Minibinder variants against a Dyadobacter META domain

A methionine, with its flexible, sulfur-bearing side chain, sits on one of the strands that form the binding site of this META domain-containing protein from an unclassified Dyadobacter. The strands around it are rich in leucine, isoleucine and valine, and the adjoining loops carry several acidic residues. All structures and binding outcomes here were computed, and none was measured.

Target sequence: MKKFFVLLIPAGLLFSCVKEGESKPPAPDPGAQIAGSYKVTTLEIDGKSVLLNDAGICFQLDRFSSQMVTGTMKVTLGKDREPDEILGTMHLSSTGSSGFDLYEHTRKIGSVDKARTLLISVFYKGQAIQIAARKD

Starting minibinder, 72 residues: QEESFFFSFAKNKKNRALQKLQLIFLISSNDDAEETIELADKFFPDYDDDYKKYYHSYIRRYIKYLKKKKKK

Here is the predicted structure of the unmutated complex.
């Protein structure tokens, strides 16, 4: 008994010709717009600014779909590159003027302004963590 | 208040991304490696042993680096 017959779509490739002249290029989607590397400029924990010194913290956002991105957090301390941390996904909701709010399910956890400035606000072990990062 | 799912990708696991941010905070607040390690152990009592060894080593290396940089 085979469970994955759905994965075989050979006929679709034979009939998937691009319809010329009838479709416009789609507008850049939100996931593609905000994808990129964001270097952390500000880290606050319970309202206290964290002195980053030579710490390099970046959030790599990758397009998962037009309305979702995935993340990877990359850290260097001094000269040492730390192991990457694979993050989950966030949903995007337009705020107009190239801005997006970032959600996990129904909870807003951040925003991206003009695809340049990433803001994240989350809780961990009862502490409020606030992050500002700028796209490279 | 619920912890972020985005930062807690592996369900029922420690949140290593946010933990790294808090380690950077502890390092920036204290210039003694053993005191910083003691604080980190108190904040994160549920670590697996491999991650514990990792951040102990990292705290020592980074504080040594910062002290060397200050002497210049």
């Amino acid at each position: 008994m085979k469970k994955f017959f759905v994965l075989l779509i050979p006929a679709g490739l034979l009939f998937s010709c691009v319809k010329e002249g009838e479709s416009k290029p789609p507008a850049p989607d939100p996931g593609a717009q905000i994808a990129g590397s964001y270097k952390v400029t500000t880290l606050e924990i319970d309202g206290k600014s964290v002195l980053l010194n030579d710490a390099g913290i970046c959030f790599q956002l990758d397009r998962f779909s037009s309305q979702m991105v995935t993340g990877t957090m990359k850290v260097t301390l001094g000269k040492d590159r730390e192991p990457d941390e694979i993050l989950g996904t966030m949903h995007l909701s337009s705020t107009g003027s190239s801005g997006f709010d970032l959600y996990e399910h129904t909870r807003k956890i951040g925003s991206v302004d003009k695809a340049r400035t990433l803001l994240i606000s989350v809780f961990y072990k009862g502490q409020a963590i606030q992050i500002a990062a700028r796209k490279d | 208040q619920e912890e972020s799912f985005f930062f807690s990708f592996a369900k029922n696991k420690k949140n290593r991304a946010l933990q790294k941010l808090q380690l950077i905070f502890l390092i920036s607040s204290n210039d003694d490696a053993e005191e910083t390690i003691e604080l980190a152990d108190k904040f994160f009592p549920d670590y697996d042993d491999d991650y514990k060894k990792y951040y102990h080593s990292y705290i020592r290396r980074y504080i040594k680096y910062l002290k060397k940089k200050k002497k210049k």

In the starting model, the binder's first helix lay against the target's hydrophobic strands, its third helix met the loops around target Asp54 and Glu82, and its N-terminal loop ran past target Glu104. Each variant was made from the best design so far, the incumbent, and compared with it. All mutations were in the binder.

The Phe9Leu/Gln22Tyr variant was predicted to bind the target better than the starting design, and it became the incumbent. In the N-terminal loop, Phe9 had rested on target Leu87 and Gly88, whereas leucine reached only Gly88. In the first helix, Gln22 had met target Ile45 and Tyr124 and hydrogen-bonded to Gln127, while tyrosine only grazed Ile45 and Gln127. These thinner contacts did not explain the gain, and neither mutation could be credited alone.

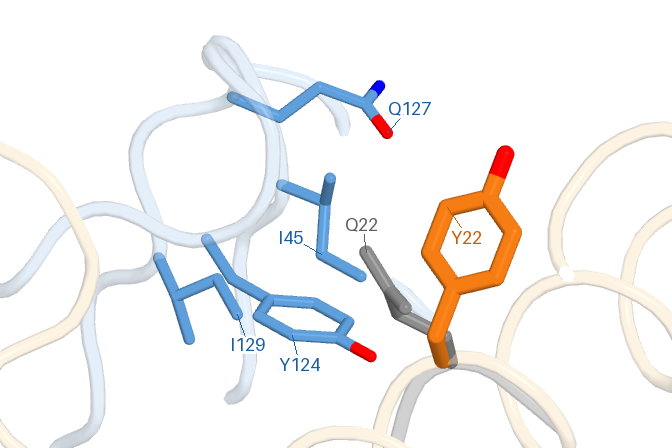
Gln22Tyr beside target Ile45, Tyr124, Gln127 and Ile129, with the old side chain in gray, the new one in orange and target residues in blue. Here and below, any dashes link polar atoms that lie close in one sampled model; the text counts only contacts that most of the models share.

With Phe25Leu/Leu66Val, the binder ended up binding worse in the prediction, and the pair was dropped. Leucine at 25, in the first helix, kept the phenylalanine's contacts with target Ile45 and Val50. In the third helix, Leu66 had leaned on target Asn53, but valine only brushed Asp54, and binder Tyr62 lost its hydrogen bond to the backbone of target Leu52. Both side chains shrank, so either could have loosened the fit.

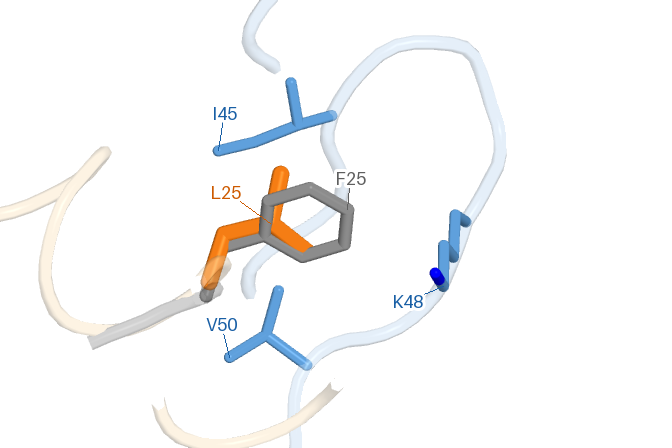
Phe25Leu with target Ile45, Lys48 and Val50.

Tyr22Asp diminished predicted affinity relative to the incumbent and was not kept. Aspartate lay against target Tyr124 in place of the tyrosine's light contacts with Ile45 and Gln127, and binder Phe44 lost its own contact with Tyr124. A short, charged side chain is costly to strip of water and probably suited this partly hydrophobic patch less well than an aromatic ring.

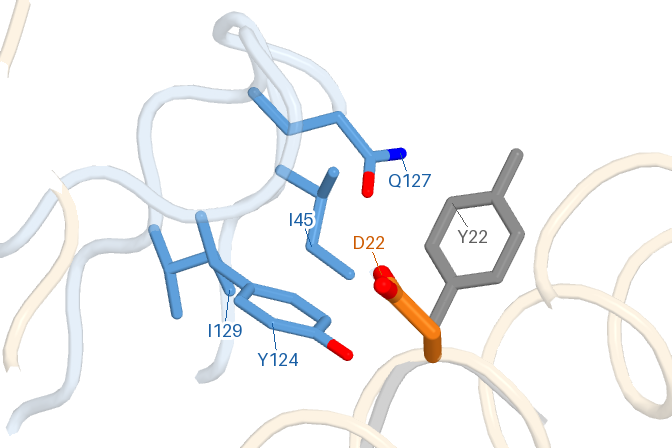
Tyr22Asp with target Ile45, Tyr124, Gln127 and Ile129.

The Asp46Asn variant was modelled to be about as good a binder as the incumbent, which stayed in place. Neither residue at this loop position made a lasting contact with the target, so removing the charge had little to act on.

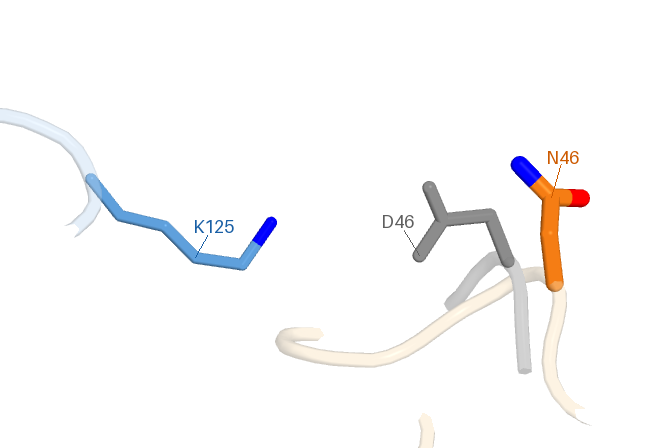
Asp46Asn with target Lys125.

As for Lys20Leu, the binder was predicted to bind worse, and the lysine stayed. From the first helix, Lys20 had lain against target Met73, Val75 and Glu85, formed a salt bridge with Glu85 and hydrogen-bonded to the backbone of Pro83. Leucine kept only the contacts with Met73 and Val75. Lysine offers both a hydrocarbon stem and a charged tip, and the loss suggested that the tip mattered where the hydrophobic strands met an acidic loop.

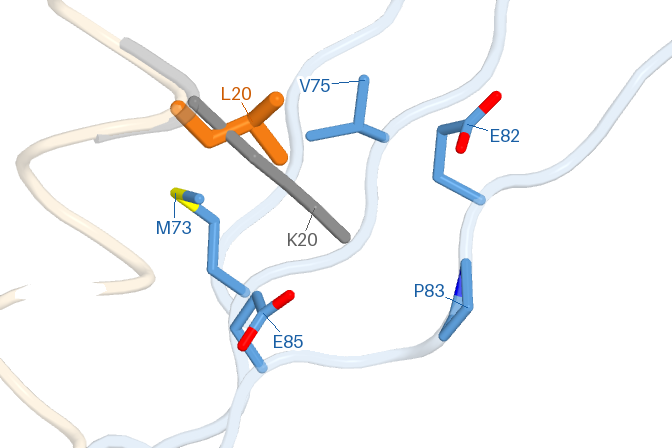
Lys20Leu with target Met73, Val75, Glu82, Pro83 and Glu85.

Leu21Phe sharply diminished computed affinity and was discarded. Leu21, in the first helix, had nestled against target Leu43, Ile57 and Met73. Phenylalanine kept these partners and added Phe59 and Ile131, and binder Gln19 gained a hydrogen bond to target Tyr124. The longer list of contacts did not account for the loss. One possibility was that the rigid ring was too bulky for the helix to seat properly.

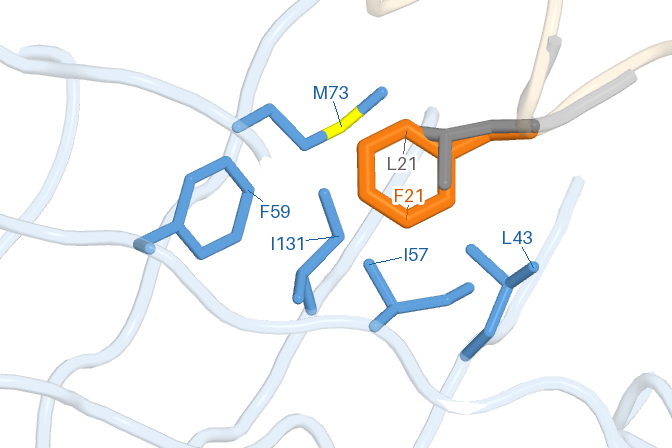
Leu21Phe among target Leu43, Ile57, Phe59, Met73 and Ile131.

The Tyr58Phe variant was predicted to be a better binder than the incumbent and replaced it. Both rings, projecting from the third helix, lay against target Leu77 and Glu82, so the contacts alone gave no explanation. The tyrosine hydroxyl had made no hydrogen bond to the target, and removing it may have spared the cost of partly burying an unpaired polar group.

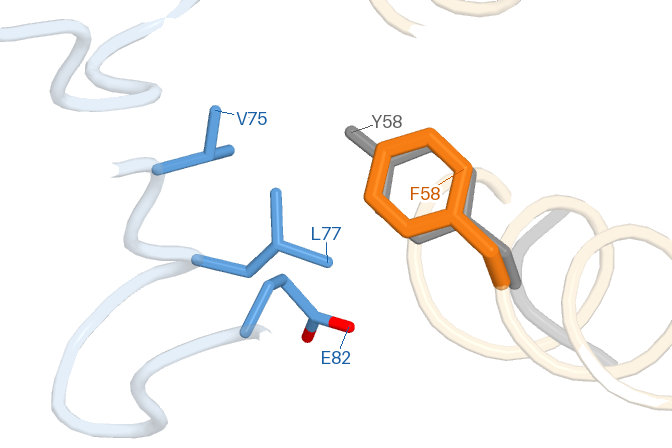
Tyr58Phe with target Val75, Leu77 and Glu82.

With Phe6Ala/Ser28Ala, modelled binding ended up about as before, and the incumbent stood. Phe6, in the N-terminal loop, had touched target Ile109 and Val122 and hydrogen-bonded through its backbone to Glu104, whereas alanine only skimmed Glu104 and Ile109. At 28, in the first helix, serine and alanine alike grazed target Val50 and Leu51. Binder Leu18 also lost contact with target Val122, and binder Tyr62 its bond to the target Leu52 backbone. The ring at 6 appeared to contribute less than its size implied.

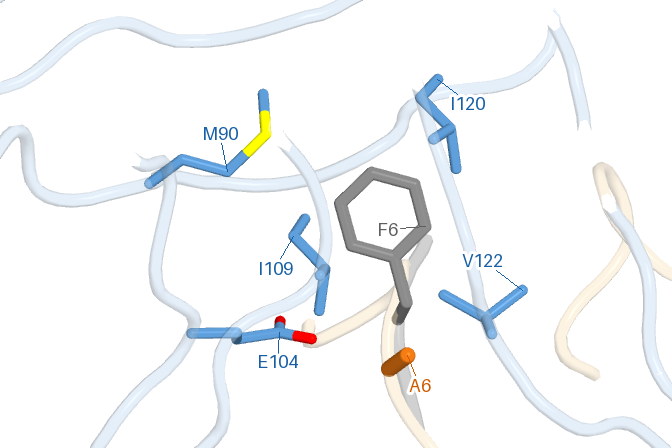
Phe6Ala with target Met90, Glu104, Ile109, Ile120 and Val122.

Ile24Gly/Lys69Trp left predicted affinity far below the incumbent's and was rejected. Ile24, in the first helix, had rested on target Ile57, while glycine only came near Val50. Tryptophan at 69, in the third helix, lay against target Asn53 and Asp54 but could not replace the lysine's salt bridge to Asp54. Binder Leu18 and Lys20 lost contact with target Val122 and Val75, respectively, though binder Arg16 reached target Glu85. Glycine removes a hydrophobic side chain and tends to destabilize helices, but its effect could not be separated from that of the lost charge.

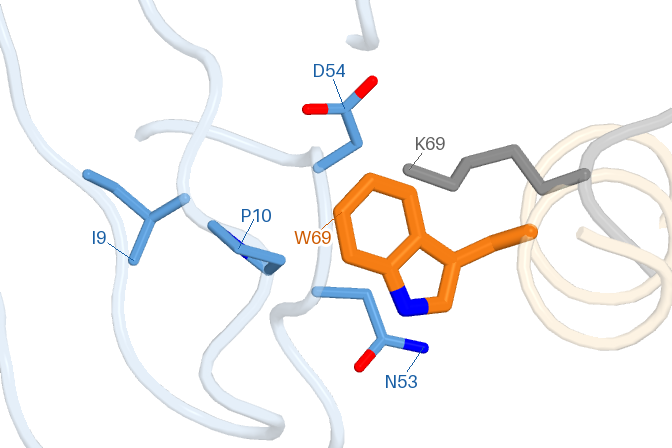
Lys69Trp with target Ile9, Pro10, Asn53 and Asp54.

The Phe6Met/Asn15Glu variant was expected to bind about as well as the incumbent and was not adopted. Methionine gave up Phe6's contacts with target Ile109 and Val122 and its backbone bond to Glu104, merely brushing Glu104 and Arg107. Glutamate at 15, just before the first helix, sat more firmly against target Tyr124 than asparagine had. Position 6 again looked tolerant, although an offsetting effect of the second mutation could not be excluded.

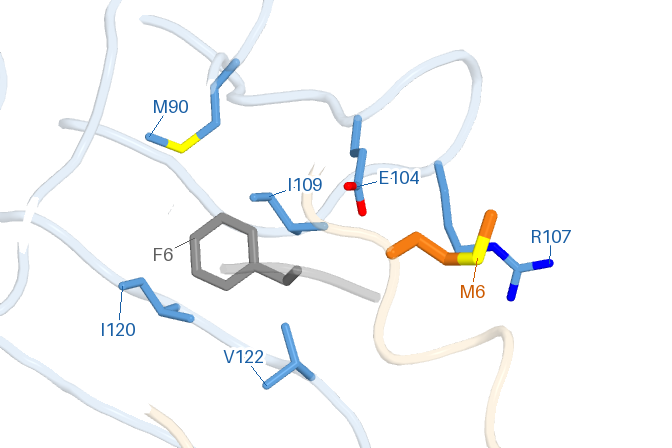
Phe6Met with target Met90, Glu104, Arg107, Ile109, Ile120 and Val122.

As for Ile24Lys/Lys69Ile, predicted binding ended up far worse, and the pair was set aside. Lysine at 24 still reached target Ile57 but brought a charge to a hydrophobic surface. Isoleucine at 69 still touched target Asp54, without the salt bridge. Binder Leu18 and Lys20 again lost target Val122 and Val75, and binder Tyr62 lost its bond to the target Leu52 backbone. New contacts from binder Ser4, Phe6 and Arg16 did not compensate. Both variants at these positions had removed a hydrophobic residue at 24 and a positive charge at 69, so the blame could not be divided.

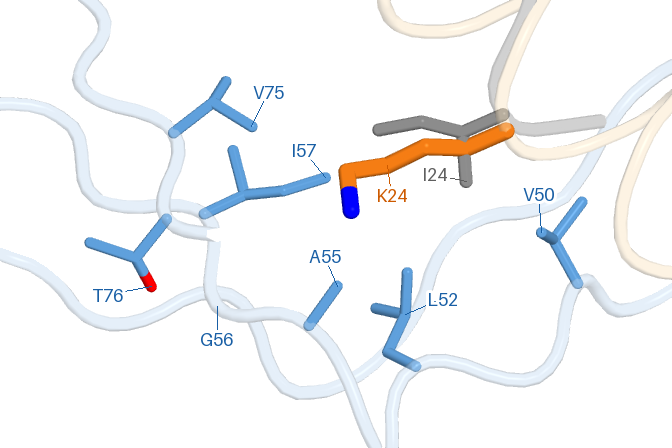
Ile24Lys with target Val50, Leu52, Ala55, Gly56, Ile57, Val75 and Thr76.

Phe43Tyr retained roughly the incumbent's computed affinity and was not carried forward. The ring, in the second helix, stayed against target Lys125, and the new hydroxyl hydrogen-bonded to Gln127. Elsewhere, binder Ser4 bonded to target Glu104 and binder Phe25 reached target Lys48. Hydrogen bonds at the rim of an interface compete with water, which may be why the additions brought no clear gain.

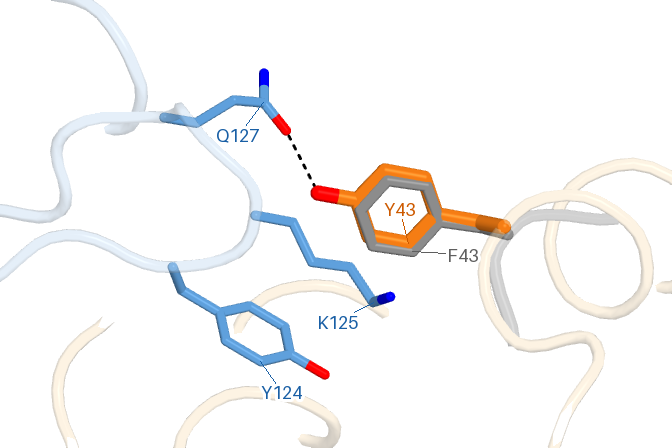
Phe43Tyr with target Tyr124, Lys125 and Gln127.

The Ala17Tyr/Lys20Asn variant was predicted to be a worse binder than the incumbent, which remained. Ala17, in the first helix, had touched target Met73, and tyrosine extended to Phe59 and Leu87 as well. Asparagine at 20 hydrogen-bonded to target Glu85 but lost the salt bridge, the bond to the Pro83 backbone and the contacts with Met73 and Val75. The binder shifted on the target, with its Arg16 now meeting target Glu85 and its Tyr47 bonding to target Tyr124. The result agreed with Lys20Leu in pointing to the lysine's value, though the bulk at 17 may also have displaced the helix.

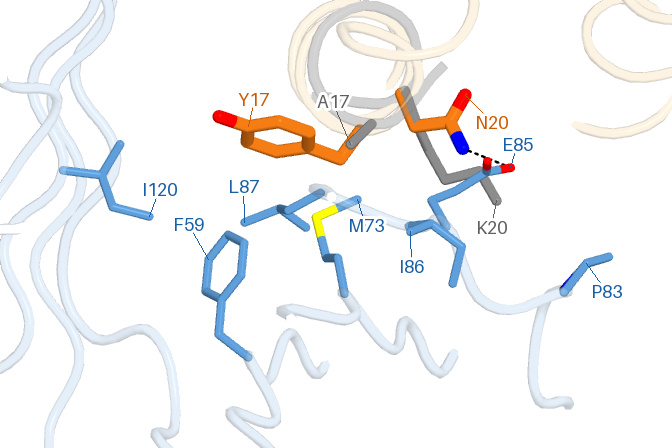
Lys20Asn and Ala17Tyr with target Phe59, Met73, Pro83, Glu85, Ile86, Leu87 and Ile120.

With Arg61Lys, the binder was modelled to bind about as well as before, and arginine was kept. Both residues formed a salt bridge from the third helix to target Glu82, suggesting that either positive side chain could serve. New hydrogen bonds from the binder's Phe5 backbone to target Glu104 and from its Tyr47 to target Tyr124 made no evident difference.

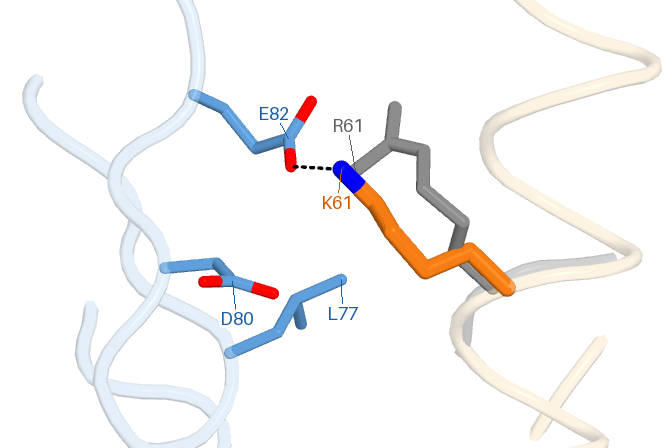
Arg61Lys with target Leu77, Asp80 and Glu82.

Ser4Ala left predicted affinity essentially unchanged, and the incumbent held. Neither serine nor alanine at this N-terminal position engaged the target steadily in this comparison. Binder Tyr47 and Tyr65 gained hydrogen bonds to target Tyr124 and Asp54, respectively, without apparent benefit.

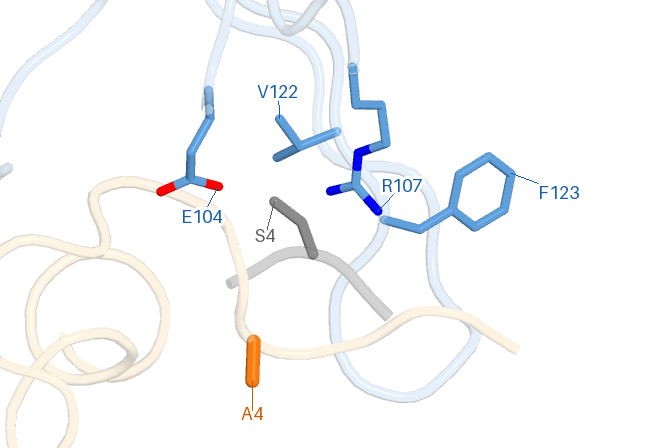
Ser4Ala with target Glu104, Arg107, Val122 and Phe123.

The Gln19Arg/Tyr47Arg variant was computed to be about as good a binder as the incumbent and was not taken up. Gln19, in the first helix, had lain against target Tyr124 and hydrogen-bonded to it, while arginine only grazed it. At loop position 47, the tyrosine's faint contact with the same residue disappeared. Binder Leu18 lost target Val122, and binder Phe5 and Phe6 picked up target Glu104 and Leu87, respectively. The hydrogen bond to Tyr124 seemed dispensable.

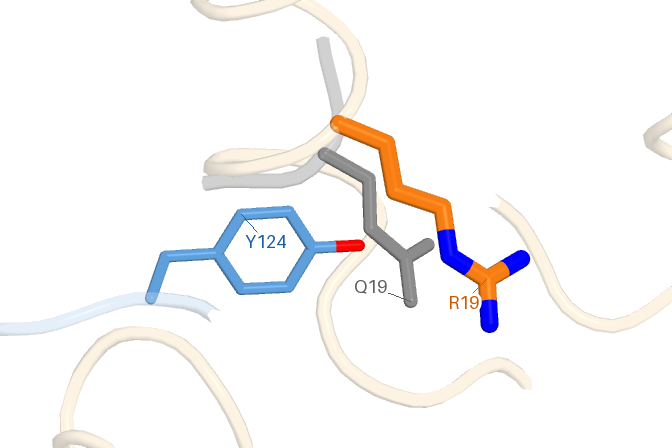
Gln19Arg with target Tyr124.

As for Gln1Met, predicted binding ended up about the same, and the incumbent stayed. Glutamine had only just reached target Phe123, and methionine made no persistent contact, as might be expected of a loose chain end.

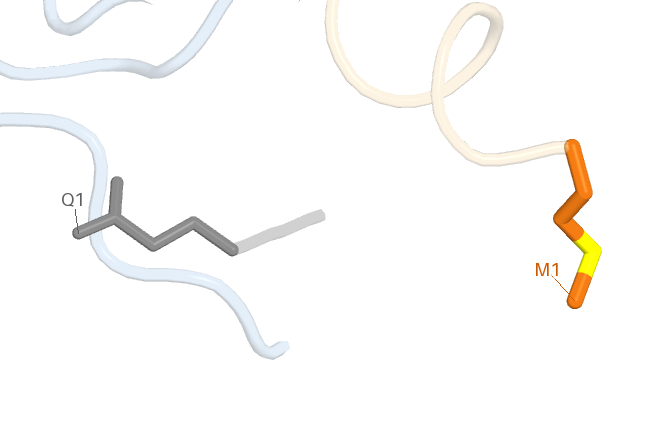
Gln1Met, with the old binder laid onto the new pose and no target residue close enough to be drawn.

Tyr62Phe retained about the same modelled affinity and was not kept. The ring, in the third helix, still rested on target Ala55 and Leu77, but the hydrogen bond to the Leu52 backbone was gone. The ring therefore seemed to matter more than the hydroxyl, whose bond may have only repaid the cost of taking it out of water.

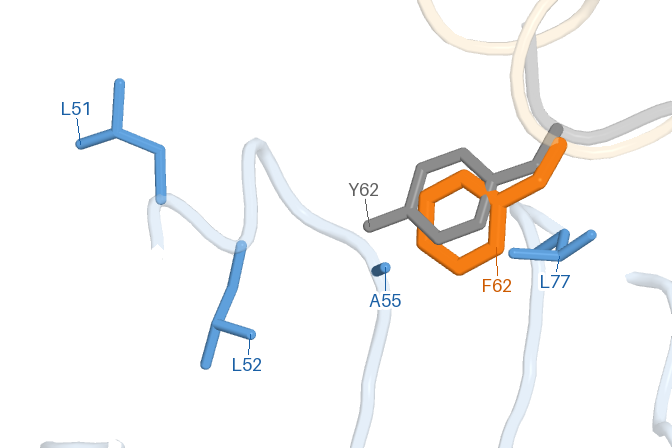
Tyr62Phe with target Leu51, Leu52, Ala55 and Leu77.

The Phe58Met variant was predicted to be a better binder than the incumbent and took its place. Methionine kept the contacts with target Leu77 and Glu82. Around it, binder Ile24 reached target Leu77, binder Arg61 gained a salt bridge to target Asp80, and binder Tyr62 gained a hydrogen bond to the target Asp54 backbone while losing contact with Ala55. A slimmer, flexible side chain, still free of a hydroxyl, may have let its neighbours settle closer to the target.

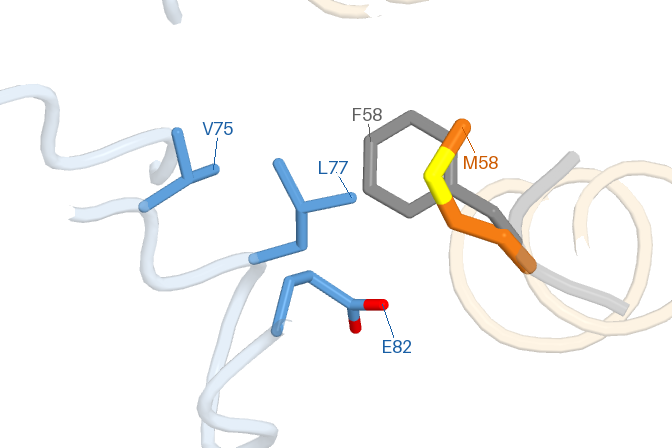
Phe58Met with target Val75, Leu77 and Glu82.

That variant was the best design overall. It differed from the start by Phe9Leu/Gln22Tyr/Tyr58Met and was predicted to bind far better, with a confidently modelled interface.

Final sequence: QEESFFFSLAKNKKNRALQKLYLIFLISSNDDAEETIELADKFFPDYDDDYKKYYHSMIRRYIKYLKKKKKK

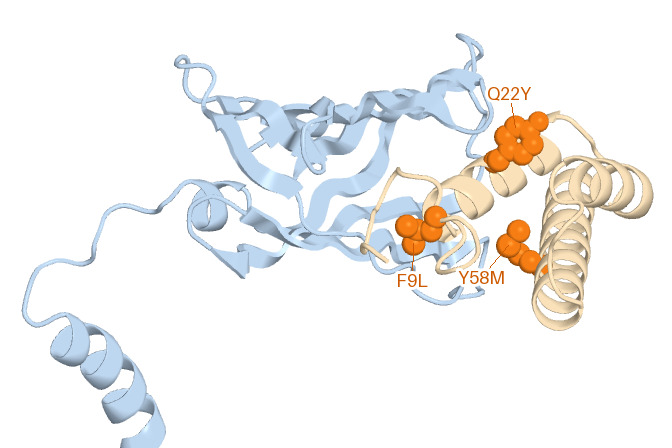
The whole final complex, with the target in pale blue, the binder in pale orange and the side chains that differ from the start as orange spheres.

The predictions favored a binder whose first helix covered the target's hydrophobic strands with nonpolar side chains of fitting size. Binder Leu21 against target Ile57 and Met73 was strongly preferred to phenylalanine. Ile24 against target Ile57 and Leu77, Phe25 against target Ile45 and Val50, and the small Ala17 against target Met73 were best left alone, although each was changed only alongside another mutation. At 22, beside target Ile45 and Gln127, tyrosine was preferred to aspartate. In the third helix, target Leu77 was best met by methionine at 58, ahead of phenylalanine and then tyrosine, and by either of those two rings at 62.

Around this core, the predictions favored positive charges facing the target's acidic loops. The clearest case was binder Lys20 at target Glu85. Arginine or lysine served at 61 opposite target Glu82, and binder Lys69 at target Asp54 was supported only by paired mutations. The mutations tried at binder positions 1, 4, 6, 15, 19, 28, 43, 46 and 47 made little predicted difference. The things to avoid were extra bulk at 21, a negative charge at 22, loss of the lysine at 20, and giving up the hydrophobic residue at 24 together with the charge at 69.